# Shaping a minibinder against a bacterial CoA-binding domain

The target was a bacterial CoA-binding domain-containing protein, possibly just one domain of it. The site combined helical surface with neighboring strands and loops, offering both nonpolar and charged side chains.

Target sequence: METVAVVGASPLKDRYSNKAINMLNEYGHTPVPIAFKHKTIEGETVYQGLSDIPHPIDTVTMYVGVPRQEKIIKDILALKPKRVIFNPNTENPAVYDRLRSAGIQVQEACTLVLLKTNQY

Starting binder, 88 residues: SKKYLNKNFTKEDVKKTFEKIRKKYMKSEKDKEDFKFLVKNIILALEKHSSNPEKARKTIEAAIEIYAEGFPKKVVKKIRKEAEKFLQ

Predicted starting complex, target first:
């Protein structure tokens, strides 16, 4: 079971990042929402940035597009999670070699599909 | 364009097939966006599981359940039928 940072978290139920928070909880993981707004999302404490998380993170799941990723990638490199999942429409091939060279697994996948198919 | 999907088709063949469905049936911006994500997941499943049709099928069905939830059953049936052609 993992601690999972959800970057681009939303309290809106129709957003895929919101569904990911709920499904991660359902599958016995601990989601850690990252968003600029809100104190809680789906009962979880929200942090404004990856650097604000007071504990290690196993996986970062990305739900923000490339234009918003620059600082996030720097924070991931400092955080050194085991893995980053780039969900559909968040792919950023330009950074993959940097992440991999730092020992971080890079995966292009839908987190919800991975969970539902036991491929997480 | 490569034929590394382990079949006599390419990524472009898959995109072209589903573009016909998008043009005919996807009306709202939300449906178009959900369909775009669905097609990306179909392509990923076919690439990642190119030697395991059953795993590709399960992955594609999960994507349909997630992204095509709001689509009419007729459209979902057509999506499944077209995806199955790439799994044979």

All structures here were modeled, so every binding effect is a prediction, not a measurement.

The binder's helix 2 lay along target Tyr16, Pro88, Asn89 and Glu91, while helix 3 covered target Leu112, Val113 and Lys116. Each variant introduced several binder swaps into the running best, so no swap was tested alone.

## The two contact helices

Lys30Phe + Leu44Asn + Lys48Leu altered helix 2. Lys30 had no lasting target contact, Leu44 grazed target Glu108, and Lys48 brushed target Gln107, Leu114 and Gln119. The predicted affinity trailed far behind that of the running best. Asn44 only skimmed the surface, Phe30 and Leu48 made no stable contact, and binder Glu65 stopped packing against target Lys116. These small differences hardly explained the loss.

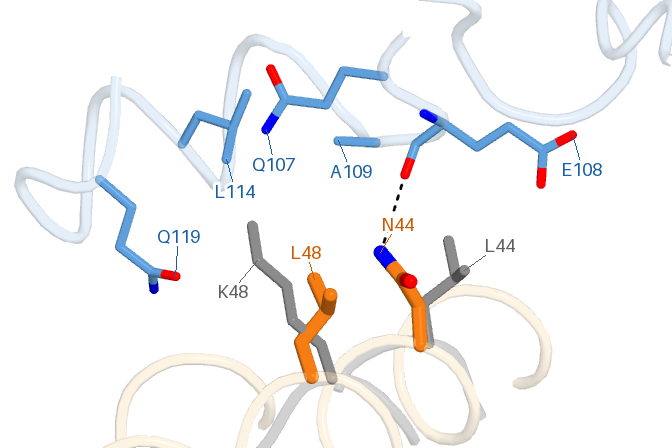
Lys48Leu and Leu44Asn near target Glu108, Ala109 and Gln119, with old side chains gray, new ones orange and target residues blue. These views use one predicted model apiece and draw its polar contacts as dashes; the description keeps to bonds found in a majority of the models.

Ala63Leu + Tyr67Glu changed helix 3, where Ala63 grazed target Val113 and Tyr67 rested against target Tyr16 and Cys110. Binding was expected to decrease sharply. Leu63 reached Val113, but Glu67 lost Cys110, and the hydrogen bonds from binder Asp34 to target Tyr16 and binder His49 to target Gln119 vanished. Crowding at 63, or a charge replacing the ring, may have shifted the binder.

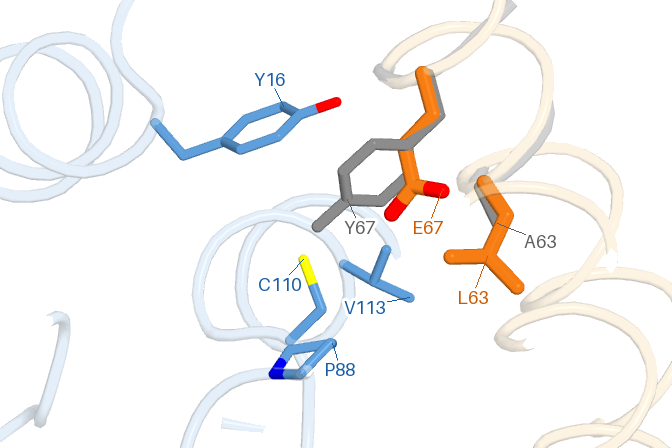
Tyr67Glu and Ala63Leu beside target Tyr16, Cys110 and Val113.

Lys40Asn + Thr59His replaced a salt bridge to target Glu91 and a hydrogen bond to target Gln119. The models gave a large loss in affinity. Asn40 bonded to target Asn89 and His59 leaned on target Val113, while binder His49 and Lys55 also lost Gln119. The new contacts apparently could not replace those polar anchors.

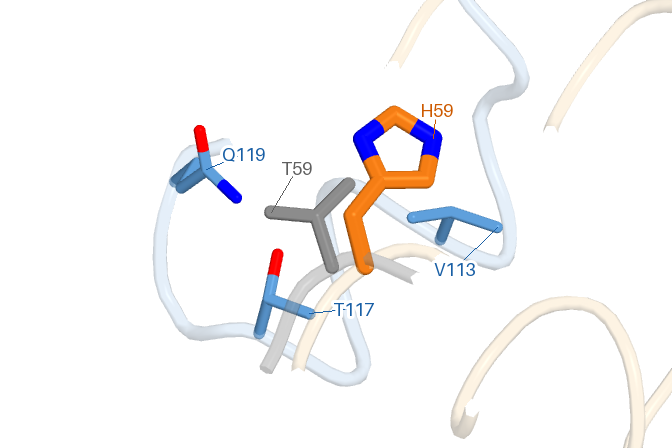
Thr59His near target Val113, Thr117 and Gln119.

## The Val113 patch and its surroundings

In Lys3Leu + Lys58Glu + Ala62Val, Lys3 lay clear of the target, Lys58 brushed target Thr117, and Ala62 lightly touched target Val113, Lys116 and Thr117. Predicted binding was enhanced, and this became the running best. Val62 nestled against all three, probably filling space that alanine left empty, while Leu3 and Glu58 added no contacts. Binder Lys40 gained target Pro88 and binder Lys48 bonded to target Gln119, though binder Glu65 lost its packing with Lys116.

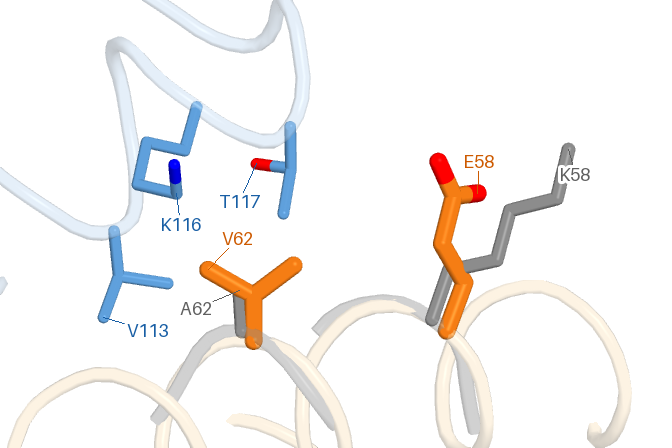
Ala62Val and Lys58Glu beside target Val113, Lys116 and Thr117.

Lys36Tyr + Asn41Ser changed two marginal contacts: Lys36 with target Asn89, and Asn41 with target Pro88, Cys110 and Val113. The computed verdict was that binding worsened. Tyr36 settled against Asn89, but Ser41 only grazed Cys110. Shortening residue 41 may have left a gap.

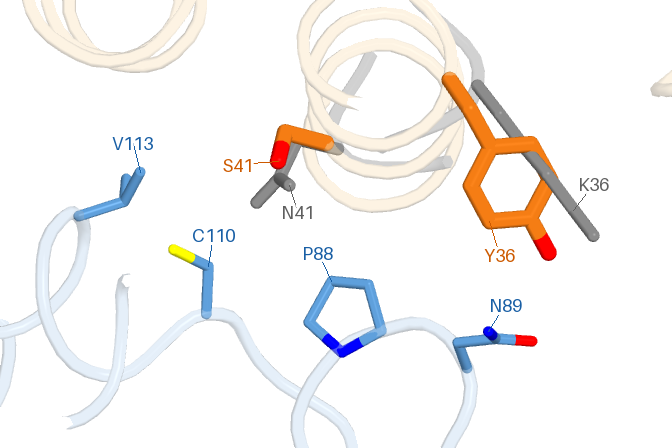
Asn41Ser and Lys36Tyr near target Pro88, Asn89, Cys110 and Val113.

Before Asp34Asn + His49Tyr + Ile66Val, Asp34 bonded to target Tyr16, His49 bonded to target Gln119, and Ile66 contacted target Tyr16, Leu112, Val113 and Lys116. Under these swaps, modeled binding was worse. Both hydrogen bonds survived and Tyr49 added packing against Gln119, while the shorter Val66 lost Val113. The contacts singled out no clear cause.

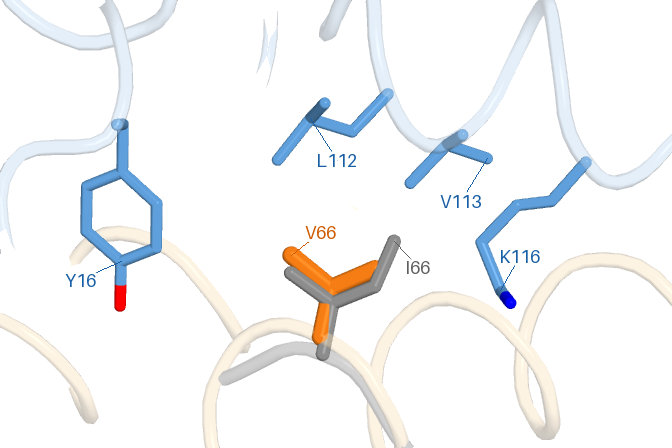
Ile66Val among target Tyr16, Leu112, Val113 and Lys116.

Leu44Pro + Glu58Arg + Ala63Ile replaced residues that skimmed target Glu108 and Ala109, Thr117, and Val113, respectively. The predicted affinity fell far short of the running best's. Ile63 pressed against Val113, but Pro44 and Arg58 lost contact, binder Lys40 left target Pro88, and binder His49 and Lys55 left target Gln119. Proline probably distorted helix 2, and bulk at 63 may again have displaced the binder.

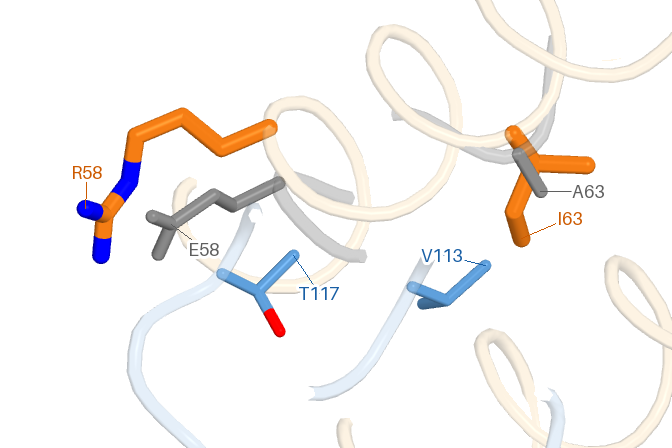
Ala63Ile and Glu58Arg near target Val113 and Thr117.

Lys36Phe + Lys40Glu + Leu44Ile involved Lys40, which contacted target Pro88 and formed the salt bridge with target Glu91, and two residues with only glancing contacts. Binding was expected to drop steeply. Phe36 lay against target Asn89 and Ile44 stayed peripheral. Glu40 kept Pro88 but brought negative charge close to Glu91, probably turning attraction into repulsion.

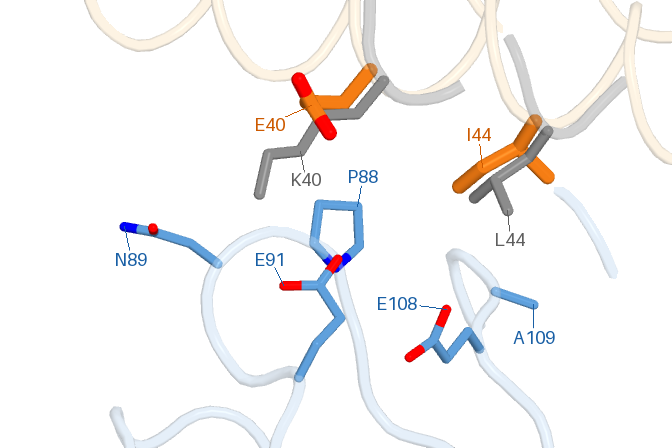
Lys40Glu and Leu44Ile near target Pro88, Glu91, Glu108 and Ala109.

## Around Tyr16 and Pro88

Phe37Ala + Arg57Leu removed a ring that lay against target Tyr16, Pro88 and Asn89, and an arginine with no regular target contact. The prediction was a gain in affinity, making this the running best. Ala37 kept only Pro88, and Leu57 stayed off the interface. Lost contacts do not explain a gain; perhaps the ring had been crowding the site, or Leu57 stabilized its helix.

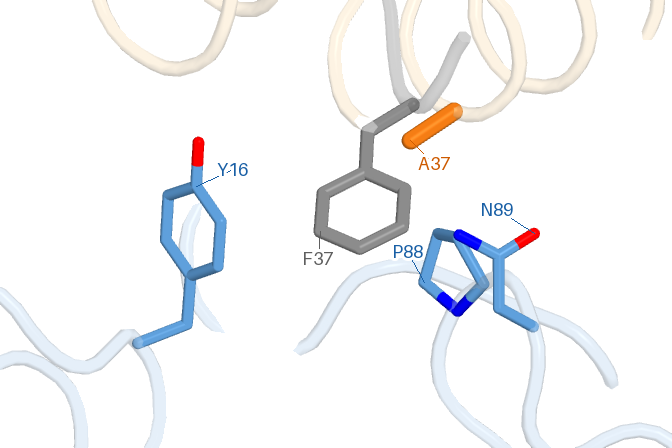
Phe37Ala beside target Tyr16, Pro88 and Asn89.

Asp34Ser + Ala37Arg + Ile66Lys changed the residues bonding to target Tyr16, touching target Pro88, and covering target Tyr16, Leu112 and Val113, respectively. Predicted binding was greatly reduced. No reliable bound arrangement emerged, so new contacts could not be read. Two long, charged side chains may have been ill suited to these largely nonpolar spots.

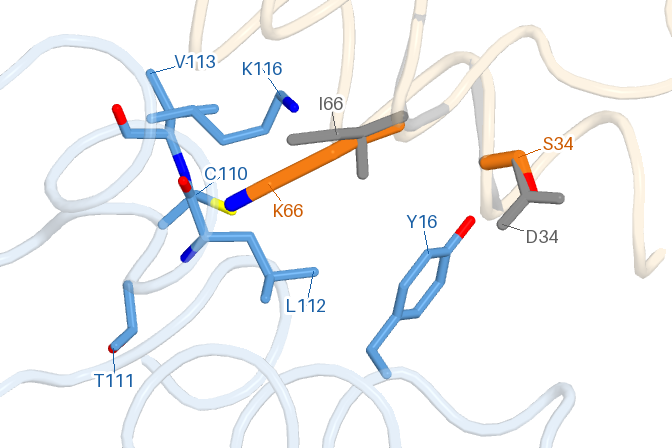
Ile66Lys and Asp34Ser, overlaid on the earlier design's pose, near target Tyr16, Leu112 and Val113.

Lys36Arg + Asn41Gly + Ile66Leu revisited the light contacts of Lys36 with target Asn89 and Asn41 around target Cys110, along with Ile66's nonpolar patch. The modeled verdict was much weaker binding. Arg36 bonded to Asn89, Gly41 lost contact, and Leu66 traded target Tyr16 for Lys116. Binder Lys40 lost a hydrogen bond to Asn89, and binder Glu65 its salt bridge to Lys116. Glycine may also have loosened helix 2.

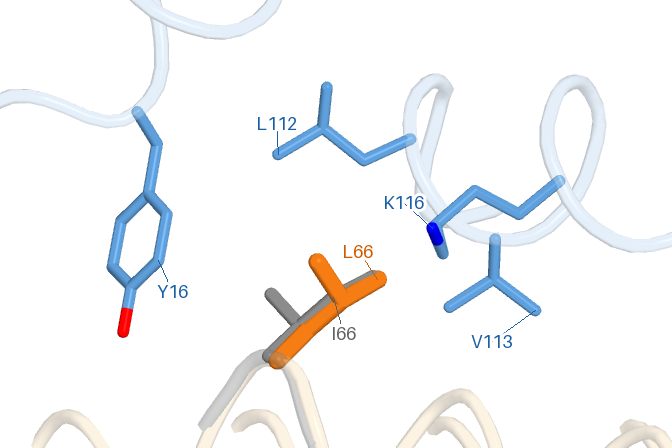
Ile66Leu among target Tyr16, Leu112, Val113 and Lys116.

In Asp34His + Glu58Gln + Glu65Trp, the outgoing residues bonded to target Tyr16, brushed target Thr117 and paired with target Lys116, respectively. Under these swaps, predicted binding was far worse. His34 kept the bond and added packing, Gln58 remained marginal, and Trp65 merely grazed Lys116. The missing salt bridge was the likeliest cause.

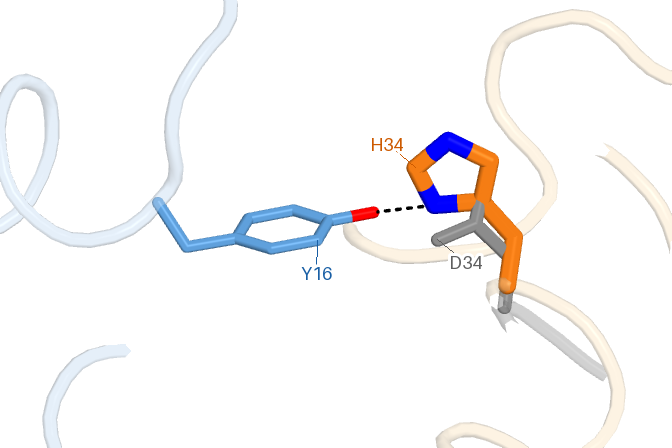
Asp34His beside target Tyr16.

Asp34Ser + Asn41Glu + Ile66Val changed the hydrogen-bond partner of target Tyr16, the loose contact around target Cys110, and the residue covering target Leu112 and Val113. The computed affinity roughly equaled that of the running best, which was retained. Ser34 held the bond, and Glu41 lay against target Pro88 and Cys110, bonding to the latter's backbone. Val66 lost Val113, so gains and losses may have canceled.

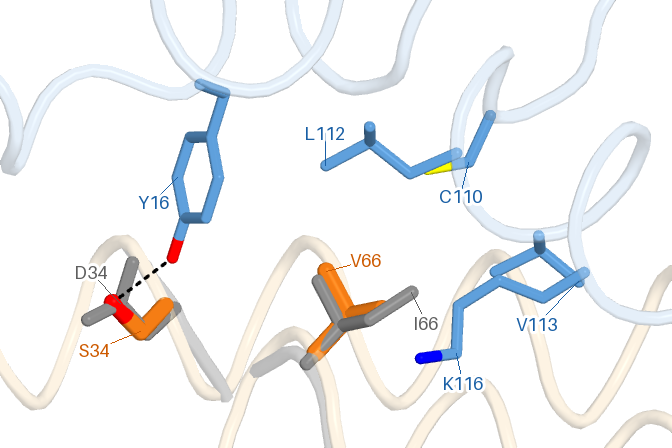
Ile66Val and Asp34Ser near target Tyr16, Leu112 and Val113.

Asn41Val + His49Phe + Ile66Val changed positions 41 and 66 again, along with His49, which bonded to target Gln119. Binding was expected to increase, and the variant became the running best. Val41 met target Val113, Phe49 lay against Gln119, and binder Asp34 added packing with target Tyr16. Val66 kept target Tyr16 and Leu112. Since Val66 had also appeared in weaker and level variants, the gain plausibly involved Val41 covering the Val113 it vacated, or Phe49.

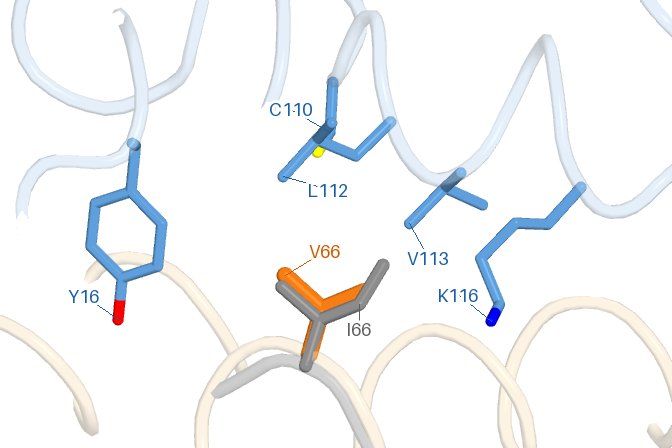
Ile66Val beside target Tyr16, Leu112 and Val113.

## The loops and the charged rim

Ser1Gly + Pro72Ala changed two loop residues that did not engage the target. The models gave essentially no change in affinity, and the running best stood. Neither replacement made contact, which probably explained the indifference.

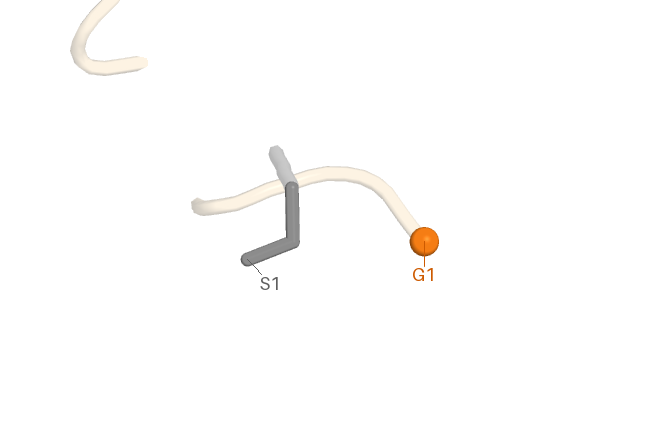
Ser1Gly, with the old binder overlaid on the new pose and no target residue close enough to draw.

Before Lys40Asp + Leu44Ala + Glu69Pro, Lys40 engaged target Asn89 and Glu91, Leu44 skimmed target Glu108 and Ala109, and Glu69 paired with target Lys19. Predicted binding was reduced. Asp40 placed a like charge near Glu91, while Ala44 and Pro69 lost contact. Losing both salt bridges probably contributed.

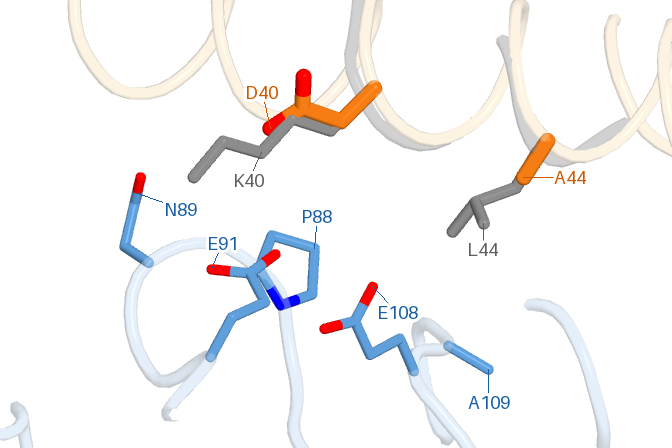
Lys40Asp and Leu44Ala near target Asn89, Glu91, Glu108 and Ala109.

## The interface as a whole

The best design carried Lys3Leu + Phe37Ala + Asn41Val + His49Phe + Arg57Leu + Lys58Glu + Ala62Val + Ile66Val. It was predicted to bind far better than the start, with a confidently modeled interface.

Final sequence: SKLYLNKNFTKEDVKKTFEKIRKKYMKSEKDKEDFKALVKVIILALEKFSSNPEKALETIEVAIEVYAEGFPKKVVKKIRKEAEKFLQ

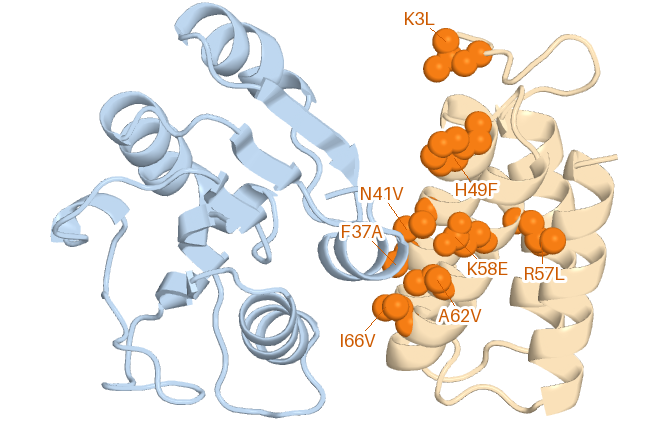
The final complex, with the target pale blue, the binder pale orange and side chains differing from the start as orange spheres.

The predictions favored a snug nonpolar center: binder Val41 and Val62 against target Val113, Val66 against target Tyr16 and Leu112, Tyr67 against target Tyr16 and Cys110, and a small Ala37 over target Pro88.

Around it, they favored complementary charges, pairing binder Lys40, Glu65 and Glu69 with target Glu91, Lys116 and Lys19, respectively. Binder Asp34 supplied a hydrogen bond to target Tyr16. Target Gln119 was held by hydrogen bonds from binder Lys48 and Thr59 and by packing from binder Phe49 and Lys55.

With the caution that swaps always came in groups, the predictions argued against acidic residues at binder position 40, bulk at 63, long charged side chains at 37 and 66, replacing Leu44 or Tyr67, and glycine or proline within helix 2.